# Reshaping a minibinder against a response regulator

The target is a response regulator from Balneolaceae, possibly a single domain of it.

Target: MNGEISKKAIIVEDNLILSLLYENYLKEMVFKTVGEITSGEKAVELVKKYTPDVVIMDIMLDGKIDGVEAAAEIRKFSSAPIVFITANTDPAHLKRAENITNSKFLRKPISEDKLKKAVNYLLSGKPKV

Starting binder: SFSPKELLVMALTNRMFDELEKAMGPRKAAKHKEAFGELTEGGLVSAEQIERLRAEVIRLRNQ

In silico complex, binder last:
Amino acid sequence: MNGEISKKAIIVEDNLILSLLYENYLKEMVFKTVGEITSGEKAVELVKKYTPDVVIMDIMLDGKIDGVEAAAEIRKFSSAPIVFITANTDPAHLKRAENITNSKFLRKPISEDKLKKAVNYLLSGKPKV
Amino acid sequence: SFSPKELLVMALTNRMFDELEKAMGPRKAAKHKEAFGELTEGGLVSAEQIERLRAEVIRLRNQ
Repeated sequence: MNGEISKKAIIVEDNLILSLLYENYLKEMVFKTVGEITSGEKAVELVKKYTPDVVIMDIMLDGKIDGVEAAAEIRKFSSAPIVFITANTDPAHLKRAENITNSKFLRKPISEDKLKKAVNYLLSGKPKV
Repeated sequence: SFSPKELLVMALTNRMFDELEKAMGPRKAAKHKEAFGELTEGGLVSAEQIERLRAEVIRLRNQ
């Protein structure tokens, strides 16, 4: 990090310990977490404010909108990479998440390796075919 | 039975959640503990990571 600018991350996760764990994993990838929040509504607000390089988004959130709905709102103004995380892989949730561009979907529990691989894939910017 | 490494992870996890209970009370802390269990049972989090989490919980409590 000697003179390099850290990449910005936002973590949307209502479990504090998991949120801190993901923050630690992302620090290894030269990220600074600029927001740790628990609601989809706040996620939309903070993406506007901070223009993050990645968003870690739990699908099941407390509040009025879930993580996929929040991502859909975000996509109205931002292409920021989104890593979705969920405890449940119900096909309906997967199908909704597939409609969100520039994203990857992971099932809990999330290992350090899986999170890092998903983030690195999205940051590579490799176009499909 | 548990290996010495597993016993260490369990002990460190308990210490971390003791700090969380001090910060937010046992009822709120219990919500966070349930989801973390899958990580420890699957061997997906190291003792070093748990100690870092504990230090972060202590730091947040002191803010």

All structures and binding outcomes here are computed, not measured.

## Binder helices and the loop

The first mutant is E38→F/L53→V. Binder E38, on helix 2, rests against target P109, and L53, on helix 3, against target L20 and L21. The predicted verdict is greatly reduced binding, with no reliable pose. Valine may be too short to reach the leucines, but either replacement could be responsible.

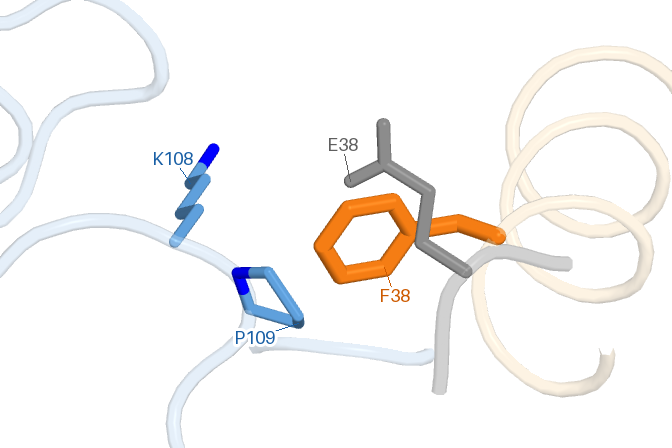
E38→F by target K108 and P109, overlaid on the earlier pose, with the old side chain gray, the new orange and target residues blue. Only one of the repeated predictions is pictured each time, with dashes for its possible hydrogen bonds; the discussion ignores those that don't recur across predictions.

In L20→V/Q49→Y, the binder's original leucine, on helix 1, touches target I17, and its glutamine, on helix 3, hydrogen-bonds to target E112. The target is expected to find this a far looser partner. No convincing complex forms; lost packing, a lost hydrogen bond or both might explain it.

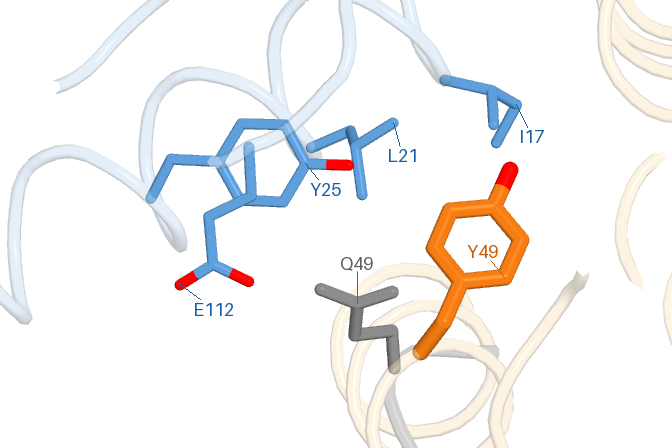
Q49→Y on the earlier pose, with target I17, L21, Y25 and E112.

L60→I moves the branch point of a helix 3 side chain lying against target L16 and L20. The model says this greatly weakens the interface, leaving the pose uncertain. The contacts do not explain so large an effect in this background.

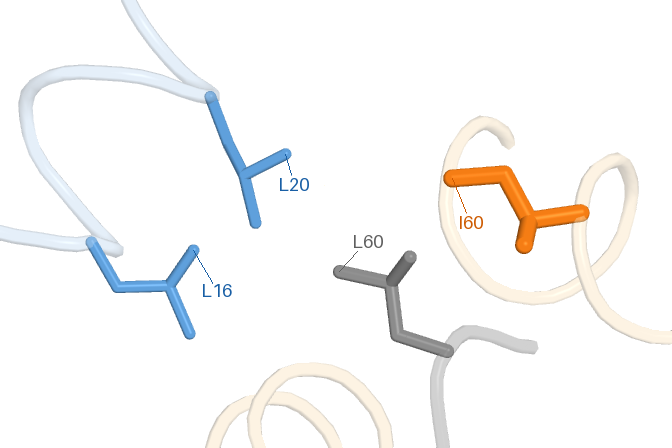
L60→I on the earlier pose, with target L16 and L20.

A35→E puts an acid on helix 2, where alanine only grazes target N15 and L18. The change is computed to be roughly affinity-neutral and is not kept. The glutamate hydrogen-bonds to target N15, touches L18 and forms a salt bridge with K108, but sits near target E13 and D58. Repulsion may cancel the gains, and binder H32 also loses its hold on target L16.

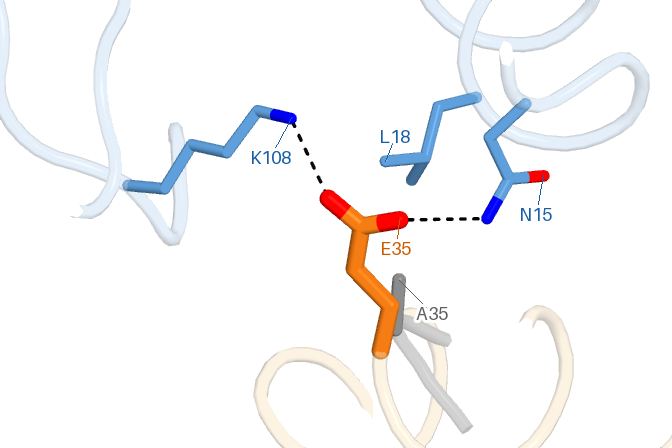
A35→E with target N15, L18 and K108.

V45→A/Q49→E trims a loop valine that brushes target L21 and charges the glutamine bonded to target E112. Modeling suggests the binder loses much of its affinity, and no pose is trustworthy. An acid facing target E112 is a plausible culprit, though the replacements cannot be separated.

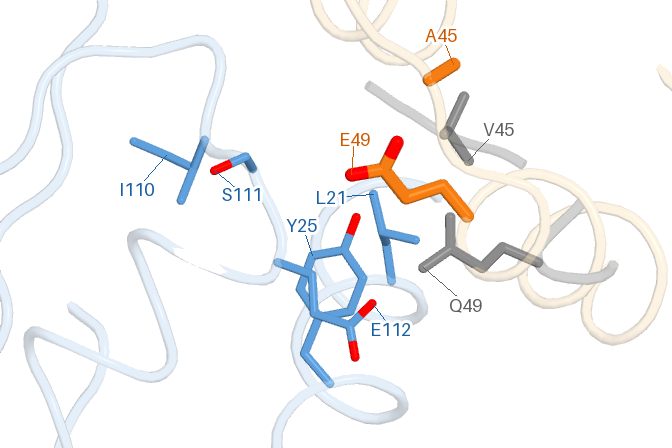
V45→A/Q49→E on the earlier pose, with target L21, Y25, I110, S111 and E112.

G42→A/R52→A replaces a helix 2 glycine without steady target contact and a helix 3 arginine salt-bridged to target E28. Once both are introduced, the predicted interaction strengthens, and this becomes the running best. Binder A42 still has no steady contact and A52 only skims target N24, but binder V45 now settles against target L21. Alanine may stabilize helix 2, or removing arginine may allow closer seating; neither can be credited alone.

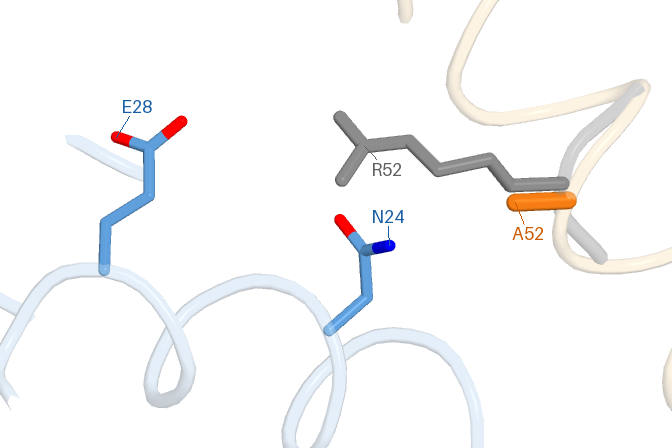
R52→A with target N24 and E28.

## Along the target helix from L16

F17→K puts lysine where a helix 1 phenylalanine covers target I17. The computed verdict is sharply reduced binding, without a dependable pose. A charge is probably a poor substitute for a ring against this nonpolar side chain.

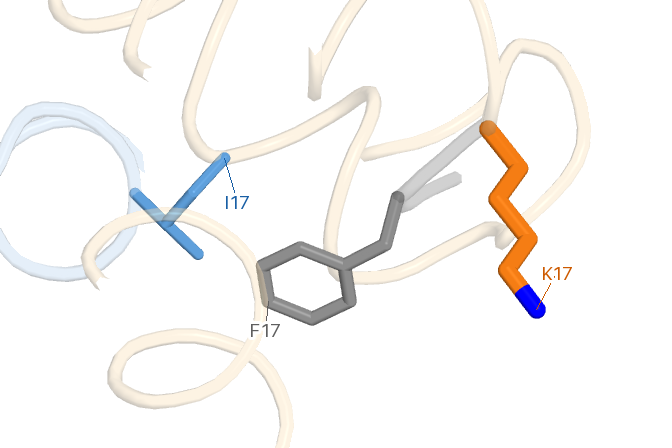
F17→K on the earlier pose, with target I17.

H32→A removes a helix 2 histidine that lies against target N15 and L16, hydrogen-bonding to the former and to the latter's backbone. The target is predicted to find this a much looser partner. The binder cannot be placed with confidence, presumably because a methyl group offers neither the reach nor the hydrogen bonds.

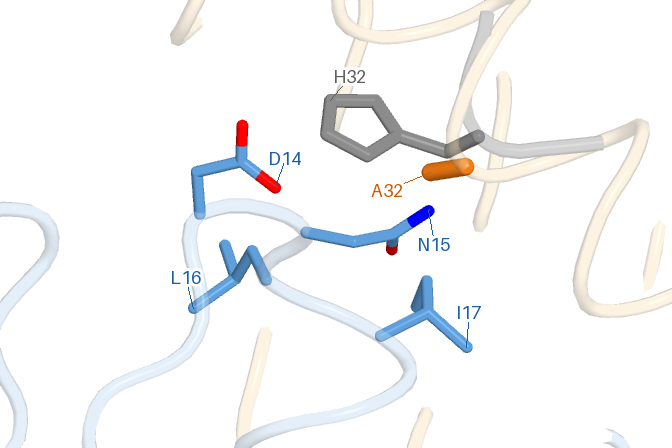
H32→A with target D14, N15, L16 and I17.

L53→D exchanges the leucine against target L20 and L21 for a short acid. The model has the interface weakening severely and finds no firm pose. Burying a carboxylate among leucines likely costs hydration with nothing in return.

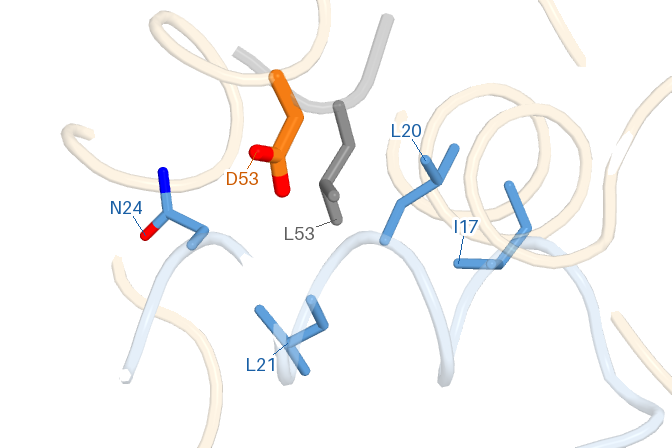
L53→D on the earlier pose, with target I17, L20, L21 and N24.

E38→R/E56→K reverses two binder charges: E38 now just grazes target P109, while E56, on helix 3, leans on target L20. The pair is predicted to reduce affinity. Yet the arginine contacts target P109, and the lysine keeps target L20, hydrogen-bonds to N24 and forms a salt bridge with E23. Binder L60 loses target L20, so exposed polar contacts may not repay lost packing.

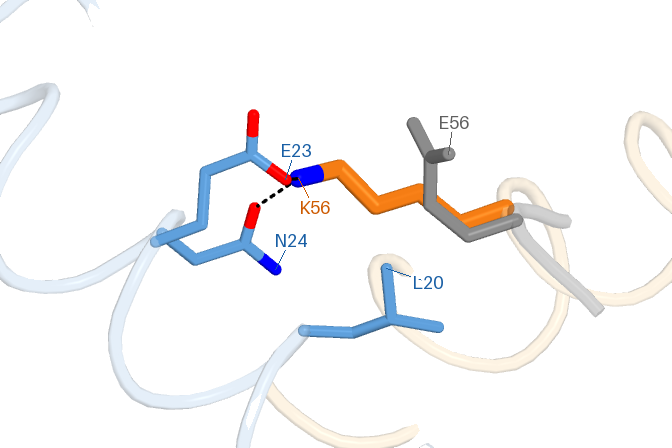
E56→K with target L20, E23 and N24.

F36→W/L60→W enlarges a helix 2 residue touching target I17 and a helix 3 residue touching target L20. In the model, the binder loses a great deal of affinity. Each tryptophan keeps its partner, but the pose shifts. Binder L8, L12 and L39 gain contacts, while binder F17 and L20 leave target I17 and binder H32 loses its bond to the target backbone. The added bulk probably levers the binder out of its seat.

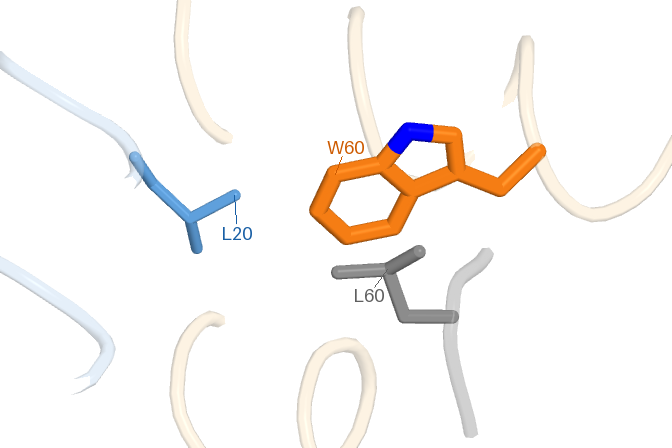
L60→W with target L20, the old binder overlaid on the new pose.

F17→Q substitutes a neutral amide for the ring on target I17. With it, the computed interaction weakens drastically and no pose is well defined. Taken with the lysine result, this suggests the position needs hydrophobic surface, and that avoiding charge is not enough.

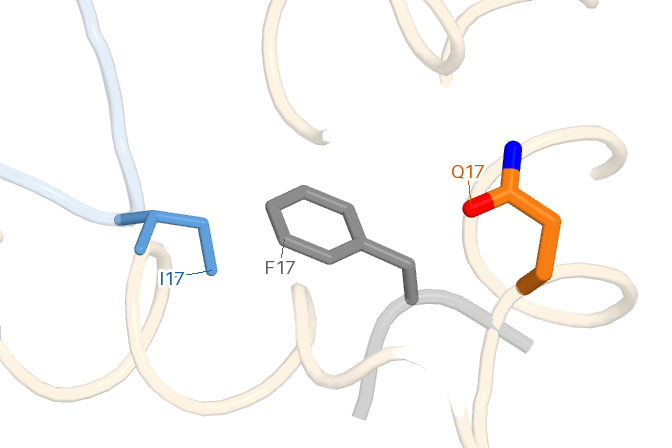
F17→Q on the earlier pose, with target I17.

## The target loops at N15 and P109

H32→Q revisits the histidine bonded to target N15 and the L16 backbone. The predicted verdict is improved binding, and the replacement joins the running best. Glutamine still lies against both residues, has a backbone hydrogen bond with target N15, and bonds to the main chain of target L16 and I17. Its flexible amide may suit the start of this target helix, where backbone groups lack helical partners, better than a rigid ring.

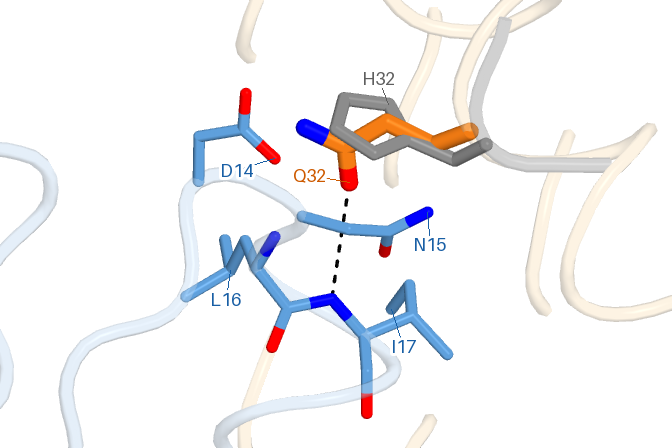
H32→Q with target D14, N15, L16 and I17.

L39→Y enlarges a helix 2 leucine that touches target P109. The target is expected to find this a tighter partner, and it becomes the running best. Tyrosine spans target L18, L21, Y22, P109 and I110 and hydrogen-bonds to Y22, apparently filling the groove between helix and loop. Binder L44 gains contact with target I110 and a backbone hydrogen bond to target Y25, and binder Q49 now bonds to target N24.

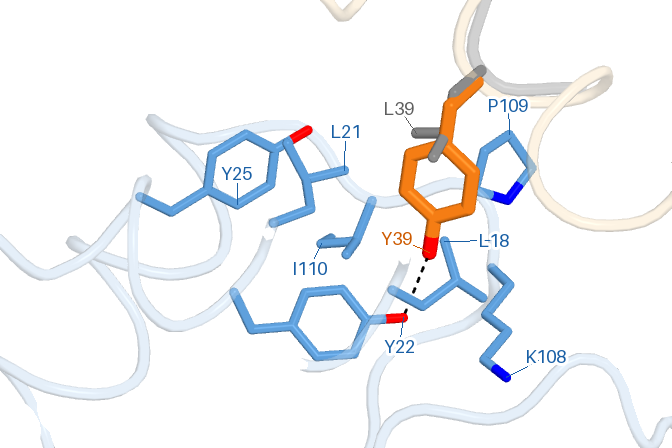
L39→Y with target L18, L21, Y22, Y25, K108, P109 and I110.

A35→E/L60→I alters the alanine skimming target N15 and L18 and the leucine on target L20. The model leaves the interface about as strong, and the pair is not kept. Glutamate again reaches target K108 while approaching E13 and D58, and isoleucine holds target L20. L60→I was very costly in the starting binder, so firmer anchoring elsewhere may now make it tolerable.

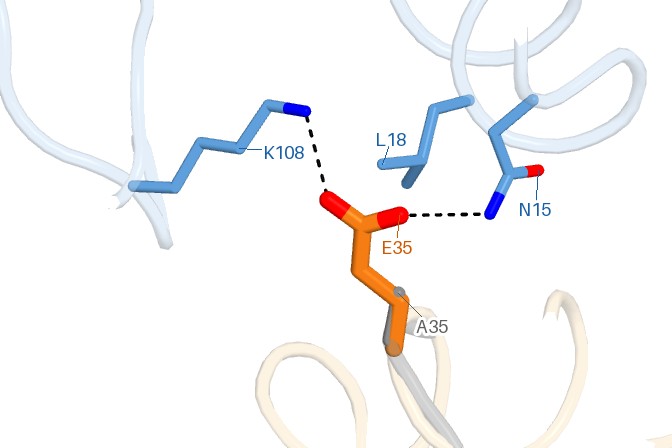
A35→E with target N15, L18 and K108.

A35→E then comes alone, at the same alanine near target N15 and L18. It is predicted to be about affinity-neutral, so the running best stands. The bonds to target N15 and K108 return, with target E13, D14 and D58 close by. This acidic neighborhood probably offsets the salt bridge.

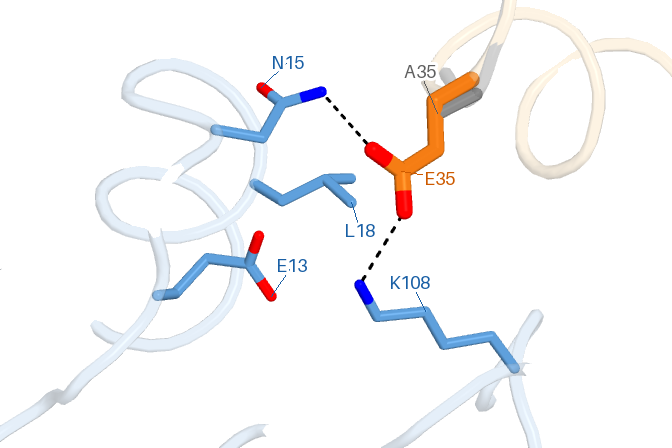
A35→E with target E13, N15, L18 and K108.

In Q32→G/L44→N, the original glutamine bonds to target N15 and, in the running best, the D14 and L16 backbone. The loop leucine covers target P109, I110 and S111, its backbone bonded to target Y25. Once both are replaced, the modeled interaction weakens greatly and has no credible pose. Lost hydrogen bonds, glycine's helix-loosening tendency and lost hydrophobic cover could all contribute.

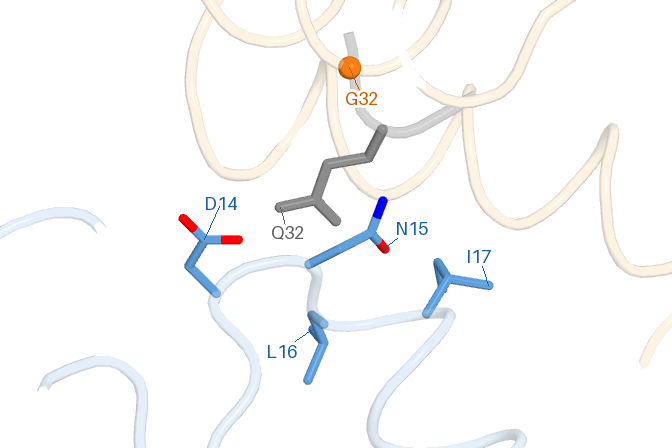
Q32→G on the earlier pose, with target D14, N15, L16 and I17.

## The whole interface

The best design carries H32→Q/L39→Y/G42→A/R52→A. It is predicted to bind far better than the start, with a confidently modeled interface.

Final binder: SFSPKELLVMALTNRMFDELEKAMGPRKAAKQKEAFGEYTEAGLVSAEQIEALRAEVIRLRNQ

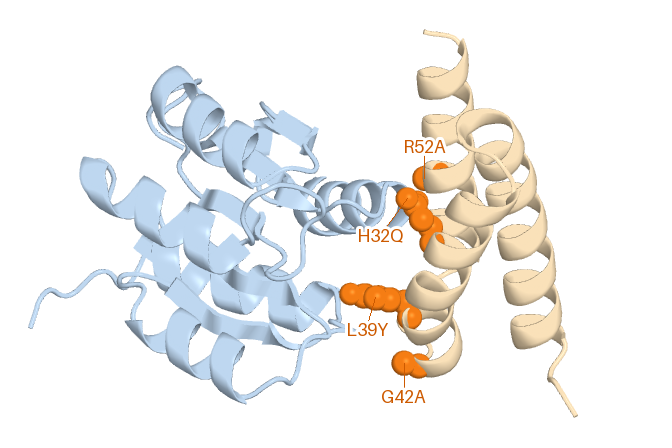
The final complex, target pale blue and binder pale orange, with side chains that differ from the start as orange spheres.

The predictions favor hydrophobic cover for the target helix: binder M16, F17, L20 and F36 around target I17, and binder L53 and L60 on target L20, with L53 also reaching target L21. They favor glutamine at binder position 32, bonding to the backbone where that helix begins, and tyrosine at 39, filling the groove beside target P109. Binder L44 and Q49 appear to support the edge, and alanines at 42 and 52 help as a pair, though none of these four positions is tested alone.

The predictions argue against polar residues at binder position 17, an acid at 53, a tiny residue at 32, and tryptophans at 36 and 60 together. Mutants adding salt bridges bring no computed gain; this target seems to prefer close nonpolar fit and well-placed neutral hydrogen bonds.